Researcher: The target is a LysR family transcriptional regulator from Alphaproteobacteria, possibly a single domain of it: MAKSDNLNRLAYFVAVFETGSFTLAAERLGVGKSIVSRQITQLERELGVFLLVRTTRKVAPSKAGQVFYMRCRKILALADQAFAEMSRMKTALQ

The starting nanobody, numbered sequentially, is: QVQLQESGGGLVQAGGSLRLSCAASGTTFSSKNVGWYRQAPGKERELVAGIVASGVTFYADSVKGRFTISRDNAKNTVYLQMNSLKPEDTAVYYCAVARESYYGAYFGPAYWGQGTQVTVSS

Computed backbone of the complex, before any changes:
């Protein structure tokens, strides 16, 4: 089981999966490209599997990466929903 | 304003095929995460297939190998080719597009179509 401090790393992985690019993922997240790469490498080390494969000039998900993405999507969607619910509560209390 | 319009649903015999289409106005699909969802009576809406900005596709286990999502950027349209249909595929099918968010993933689509009914008879 991944440690709870891996939750932020899920966002880095998801951004690279969806954009196909470390550069575009870094831009989306507002962080340096080296941070994105390091966080994903650390995540892969802790999981013991590669999530991304660099074949010719592209970054693509591995089979494990596709499986993991499906889970990460649900986790991050629940987090986003939690923040949205609090925003709706703030409006209702005004 | 973003509008999504699904088409291609209907009644089909088990083992048959249908192709669903989703056309967008007010946004483009070419750089966005787009998904097909379905909802059977009494069940929660579930993701069936998605295509992310990079073009990578992903599928629910229940449809893998039978359904194919694709995107035609020139027509601003996303398709769901459904083969080897089973009665358990009976549901209302929805097209949905994600808004950019902090996390950049499918965190609950921002815009939905009205849905198209697919009924698979045994």
């Amino acid at each position: 089981m991944a440690k709870s401090d891996n939750l932020n790393r899920l966002a880095y992985f998801v951004a690279v999966f969806e954009t196909g690019s470390f550069t575009l993922a870094a831009e989306r997240l507002g962080v340096g490209k080296s941070i994105v790469s390091r966080q994903i490498t650390q995540l892969e080390r802790e999981l013991g599997v590669f999530l991304l494969v660099r074949t010719t000039r592209k970054v693509a998900p591995s089979k494990a990466g596709q499986v993991f993405y499906m889970r990460c999507r649900k986790i991050l969607a629940l987090a986003d929903q939690a923040f949205a619910e609090m925003s709706r509560m703030k409006t209702a209390l005004q | 304003q973003v509008q999504l319009q699904e088409s291609g649903g209907g009644l089909v015999q088990a083992g048959g095929s249908l192709r669903l289409s989703c056309a967008a106005s007010g946004t483009t699909f070419s750089s966005k995460n787009v998904g097909w969802y379905r909802q059977a009576p009494g069940k929660e809406r579930e993701l069936v297939a998605g295509i992310v900005a990079s073009g990578v596709t992903f599928y629910a286990d229940s449809v893998k190998g039978r359904f194919t999502i694709s995107r035609d950027n020139a027509k601003n349209t996303v398709y769901l080719q459904m083969n080897s249909l089973k009665p358990e595929d009976t549901a209302v099918y929805y097209c949905a597009v994600a808004r950019e968010s902090y996390y950049g993933a499918y965190f609950g689509p921002a815009y939905w179509g009205q849905g198209t009914q697919v009924t698979v008879s045994s």

Modeller: All structures and binding effects here are computed, not measured.

Researcher: What does S54->E do in the nanobody's CDR2?

Modeller: Predicted affinity decreases sharply, so the parent sequence stays. The serine hydrogen-bonds to the backbone of target E18 and rests against T19. The mutant has no reliable modelled placement, but a larger, negative side chain plausibly fits poorly beside that glutamate.

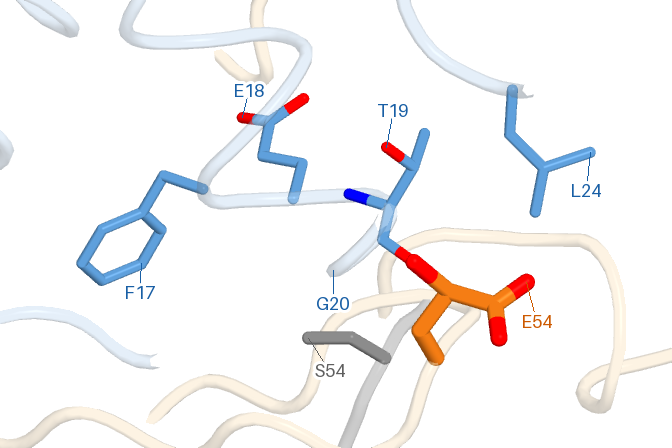
S54->E near target E18 and T19, with the old side chain gray, the new one orange and target residues blue. In every panel, a dashed line is a polar contact in that particular model; the text counts only contacts that most of the models share.

Researcher: How about Y103->F + A105->V in CDR3?

Modeller: Predicted affinity increases, and this becomes the parent sequence. Y103 only grazes target L76 and F83, whereas phenylalanine settles against both, plus A79 and D80. Valine turns a marginal contact into packing with target V14 and A15, and binder R99 gains a salt bridge to target D80. Both edits seem suited to these largely nonpolar helix faces, though their contributions can't be separated.

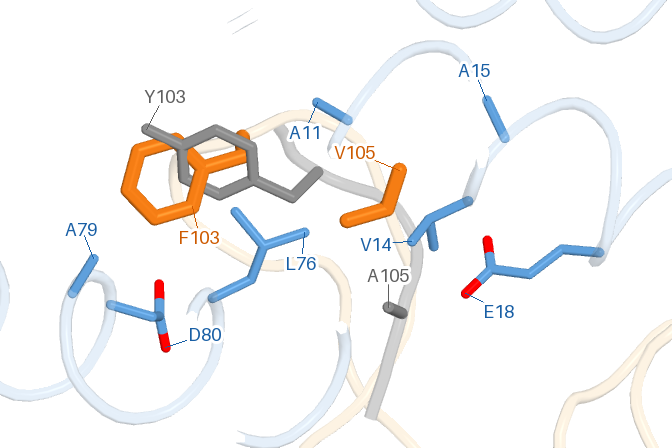
Y103->F + A105->V with target V14, A15, L76, A79 and D80.

Researcher: And Y102->V + Y106->N, in the same loop?

Modeller: This mutant's predicted affinity decreases, and it is set aside. Both positions keep their backbone hydrogen bonds, to target D80 and E18 respectively. However, valine trades packing with target A84 for D80, and asparagine loses the tyrosine's contact with target R28. Either lost ring could matter.

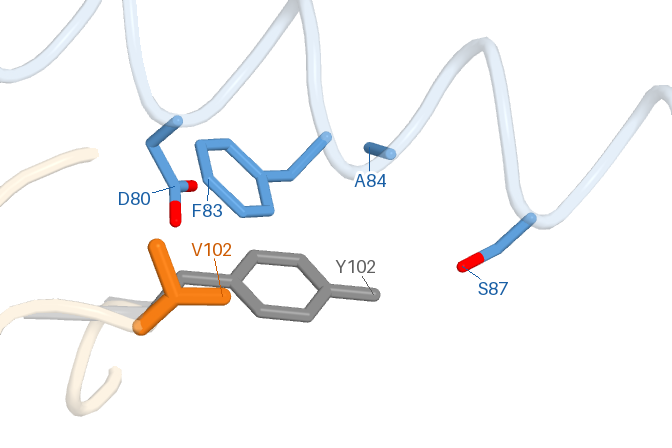
Y102->V beside target D80, F83 and A84.

Researcher: What happens with G104->R + Y106->K in CDR3?

Modeller: Predicted affinity decreases, so neither is kept. The glycine lies near target R28 and L29, and the tyrosine engages E18 and R28, but neither replacement holds a stable contact. The nanobody shifts, and its R99, S101 and Y102 lose interactions with target D80. Positive charges near target R28 may be unwelcome.

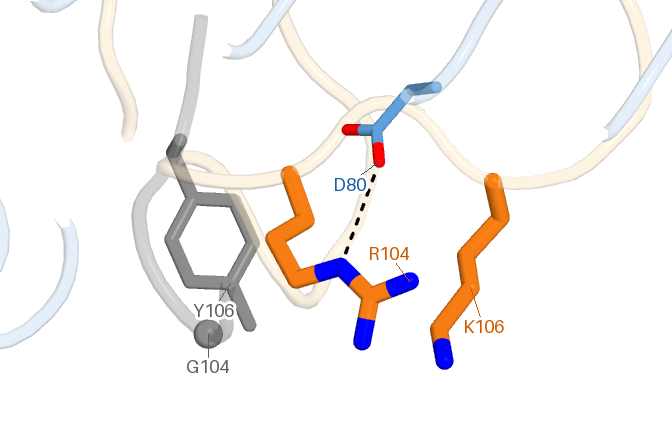
G104->R + Y106->K with target D80, the old binder overlaid on the new pose.

Researcher: What about V105->Y + F107->I, also in CDR3?

Modeller: The pair decreases predicted affinity and is dropped. Tyrosine leaves target V14 and A15 for A11 and L76, perhaps being too bulky for the valine's site. F107 covers target L76, A77 and D80, while isoleucine here retains only D80. Binder Y106 gains contacts with target R73, but R99 loses its salt bridge.

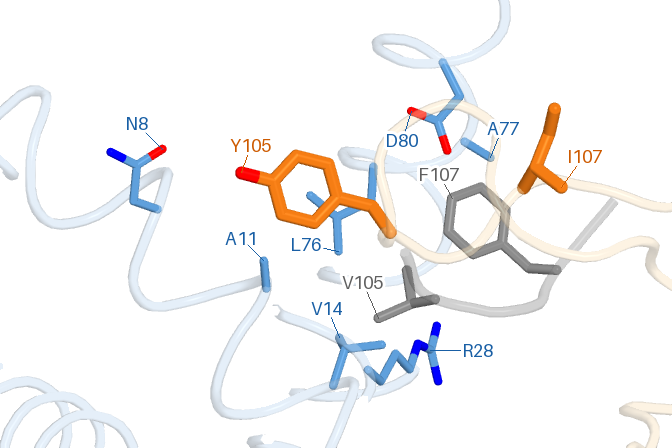
V105->Y + F107->I among target A11, V14, L76, A77 and D80.

Researcher: Suppose we take V56->S in CDR2 + V105->I in CDR3?

Modeller: Predicted affinity decreases, leaving the parent sequence unchanged. Serine still meets target F17 and P61, though with less nonpolar surface than valine. Isoleucine moves from target V14 and A15 to A11, and binder R99's salt bridge disappears. Position 105 may have little spare room, but the serine could share responsibility.

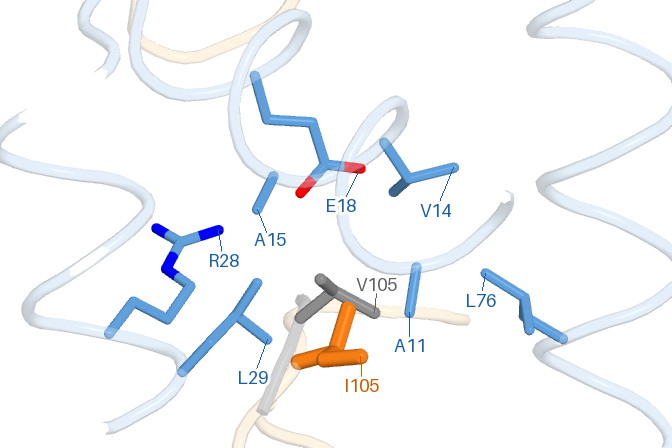
V105->I near target A11, V14 and A15.

Researcher: How does A53->R + Y59->V fare, around CDR2?

Modeller: It decreases predicted affinity and isn't carried forward. Position 53 goes from skimming target E18 to a backbone hydrogen bond with it, but the arginine forms no salt bridge, and binder S54 loses a bond to that backbone. Either residue at 59 only brushes target M70, so the cause is unclear.

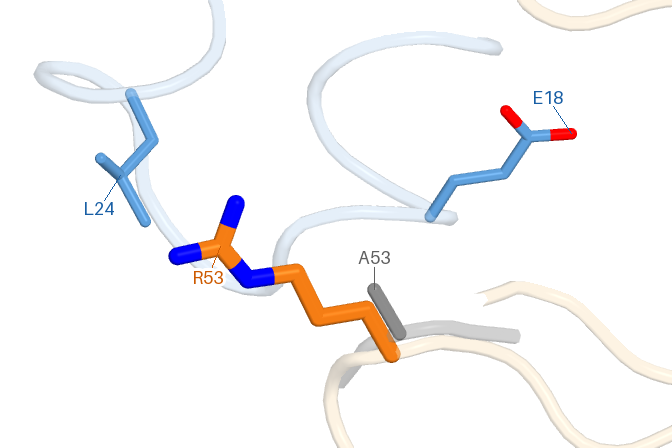
A53->R beside target E18 and L24.

Researcher: What comes of F107->G + A110->G in CDR3?

Modeller: Predicted affinity increases, giving a new parent sequence. Glycine gives up the ring's packing with target L76, A77 and D80, and position 110 has no lasting contact before or after. Binder Y106 switches from target R28 to R73, and binder V52 reaches target Y69. Added flexibility might let the loop settle, but the contacts don't clearly explain the gain.

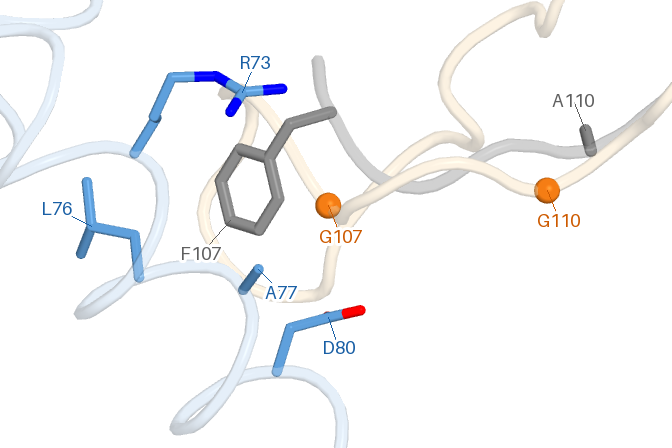
F107->G + A110->G with target R73, L76, A77 and D80.

Researcher: And V52->A + Y59->F, back at CDR2?

Modeller: Predicted affinity is essentially unchanged, so the parent sequence stands. Alanine keeps target E18 but loses F17 and Y69, while position 59 remains peripheral to target M70. New hydrogen bonds, from binder N33 to target Y69 and R73 and from binder T57 to target Q66, may compensate.

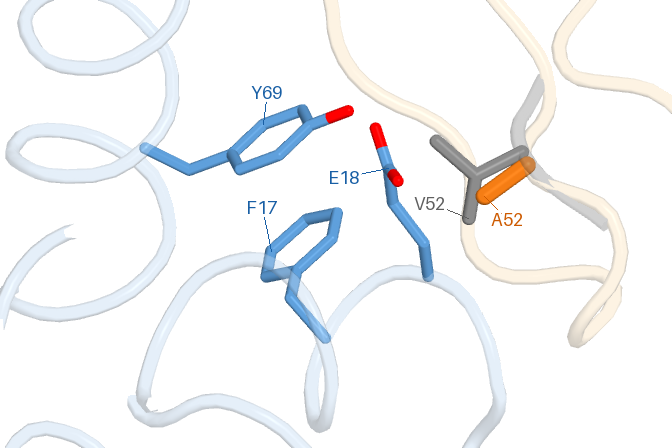
V52->A near target F17, E18 and Y69.

Researcher: What does Y102->N + G104->D do to CDR3?

Modeller: A large decrease in predicted affinity rules it out. Position 102 loses its backbone bond to target D80 and its packing with F83 and A84. The aspartate, replacing a glycine near target R28, makes only glancing contact with R28 and the like-charged E18. The nanobody shifts and loses its R99 salt bridge, and either edit could be responsible.

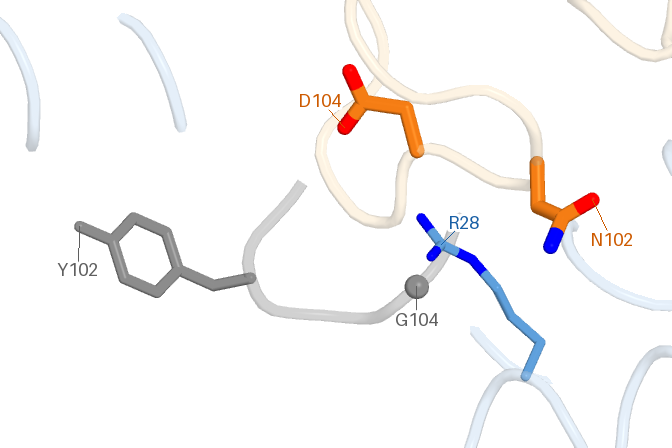
Y102->N + G104->D with target R28, the old binder overlaid on the new pose.

Researcher: How about G107->I alone, in that loop?

Modeller: Predicted affinity increases, and the edit joins the parent sequence. Where glycine hardly reaches target A77 and D80, isoleucine nestles against R73, L76 and A77 and makes a backbone hydrogen bond to R73. Binder Y106 returns to target R28. A branched nonpolar side chain apparently suits this helix face, so the earlier decrease with isoleucine here may reflect V105->Y or the different background.

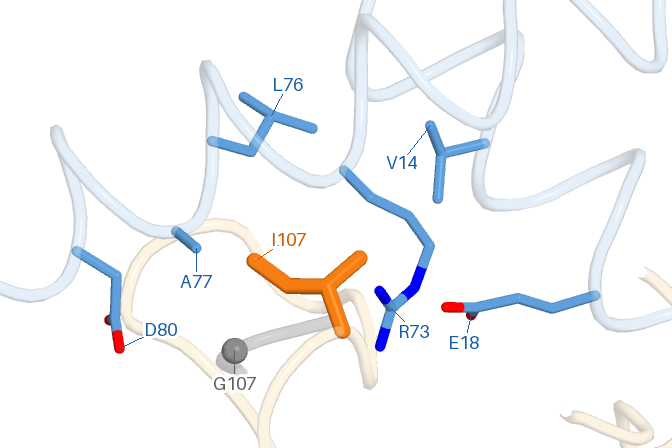
G107->I against target R73, L76 and A77.

Researcher: What about V52->F + T57->G in CDR2?

Modeller: Predicted affinity decreases steeply, and both are discarded. Phenylalanine adds target Y69 to the valine's F17 and E18 contacts, but binder N33 and A53 lose their hydrogen bonds to E18. Glycine loses the backbone bond to target Q66. The ring may crowd the loop, or the glycine may loosen it.

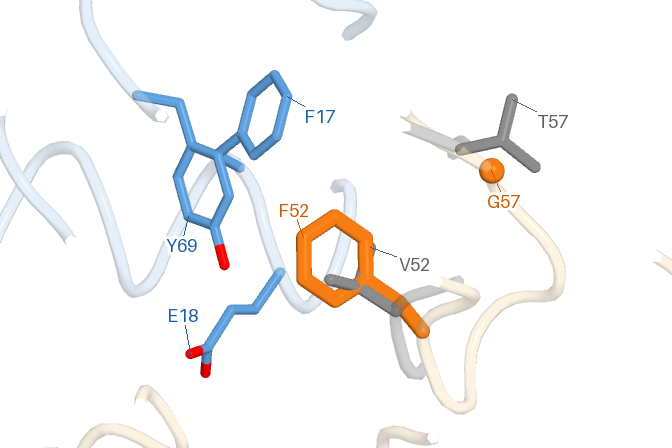
V52->F + T57->G with target F17, E18 and Y69.

Researcher: Does Y102->F change anything in CDR3?

Modeller: Predicted affinity holds about level, and tyrosine stays. Phenylalanine preserves the backbone bond to target D80 and the packing with F83 and A84, suggesting the hydroxyl is dispensable.

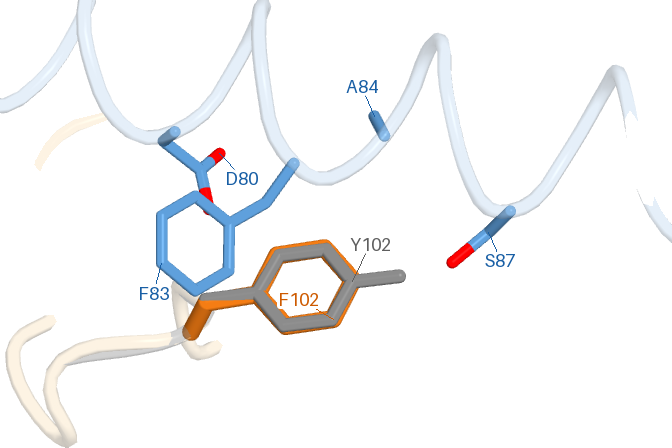
Y102->F beside target D80, F83 and A84.

Researcher: And F58->L in CDR2 + Y102->H in CDR3?

Modeller: Here predicted affinity decreases, so the parent sequence remains. Leucine keeps target Y69 and M70 but exchanges R73 for F17. Histidine retains the tyrosine's contacts and adds a hydrogen bond to target D80, while binder S54 loses one to the target E18 backbone. Losing the ring against target R73 is a plausible cost, though histidine's polarity could also contribute.

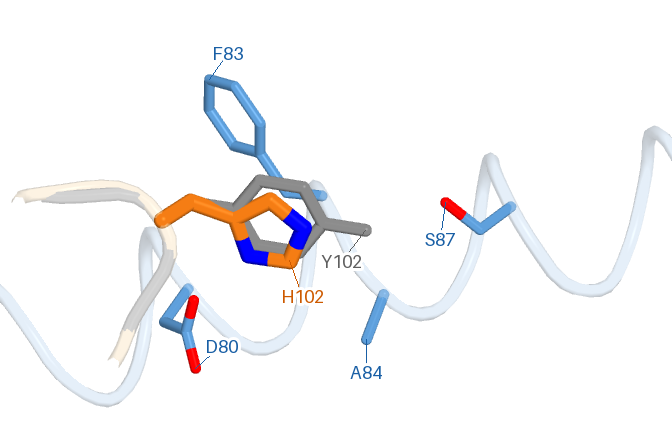
Y102->H near target D80, F83 and A84.

Researcher: What about F58->Y + Y102->V at those positions?

Modeller: Predicted affinity hardly moves, and the mutant isn't adopted. Tyrosine keeps the packing with target Y69, M70 and R73 and adds a hydrogen bond to R73. Valine again holds target D80 and F83 but not A84. Either the effects cancel, or valine is tolerated and Y106->N drove the earlier decrease.

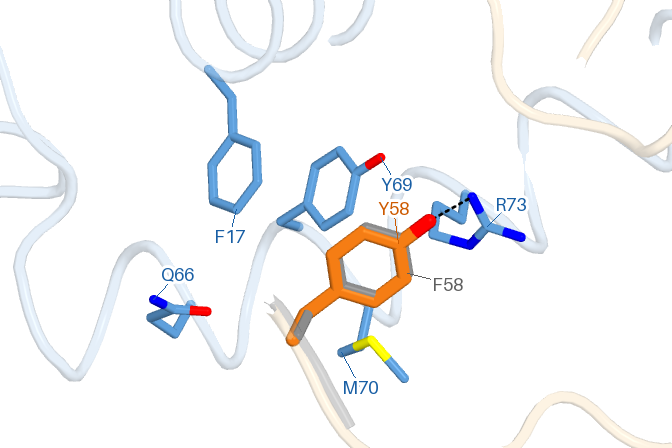
F58->Y with target Y69, M70 and R73.

Researcher: How does V56->T in CDR2 + I107->Y in CDR3 turn out?

Modeller: Predicted affinity decreases greatly, and neither edit is retained. Threonine still meets target F17 and P61 but brings a hydroxyl to that nonpolar patch. Tyrosine bonds to the target L76 backbone and trades R73 packing for D80, while binder F103 loses target L76. Crowding within CDR3 is possible, though neither edit is isolated.

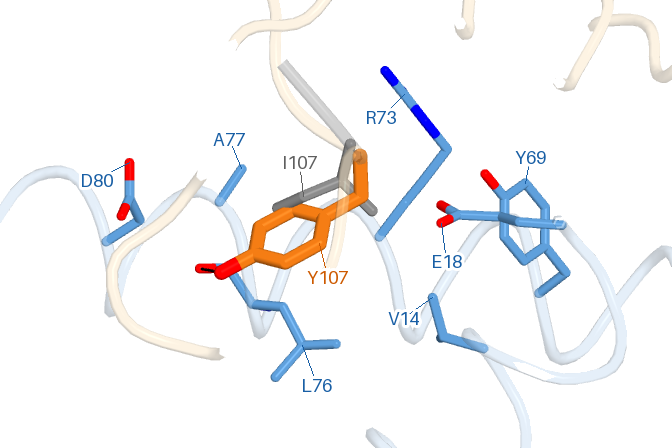
I107->Y among target R73, L76, A77 and D80.

Researcher: Which design is best overall?

Modeller: The one carrying Y103->F + A105->V + F107->I + A110->G. Its predicted affinity is far above the start's, with moderate confidence in the modelled interface: QVQLQESGGGLVQAGGSLRLSCAASGTTFSSKNVGWYRQAPGKERELVAGIVASGVTFYADSVKGRFTISRDNAKNTVYLQMNSLKPEDTAVYYCAVARESYFGVYIGPGYWGQGTQVTVSS

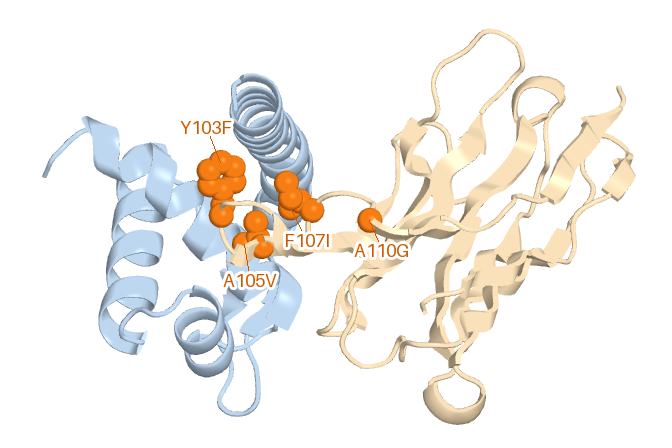
The final complex, target pale blue and binder pale orange, with changed side chains as orange spheres.

Researcher: So what does this target want from a binder?

Modeller: The predictions favor nonpolar CDR3 side chains against its helices: binder F103 at target L76, A79 and F83, compact V105 at target V14 and A15, and I107 at target R73, L76 and A77. Binder R99 and the backbone at 102 hold target D80, with tyrosine or phenylalanine at 102 serving equally, while binder Y106 spans target E18 and R28.

On the other side, binder N33, A53 and a small S54 hydrogen-bond to target E18. The predictions favor a small nonpolar residue at binder 52, valine at 56 against target F17 and P61, and an aromatic ring at 58 across target Y69, M70 and R73.

They argue against glutamate at binder 54. Less certainly, since those edits come in pairs, they also discourage charge at 53, 104 or 106, extra bulk at 52 or 105, polar residues at 56, and tyrosine at 107.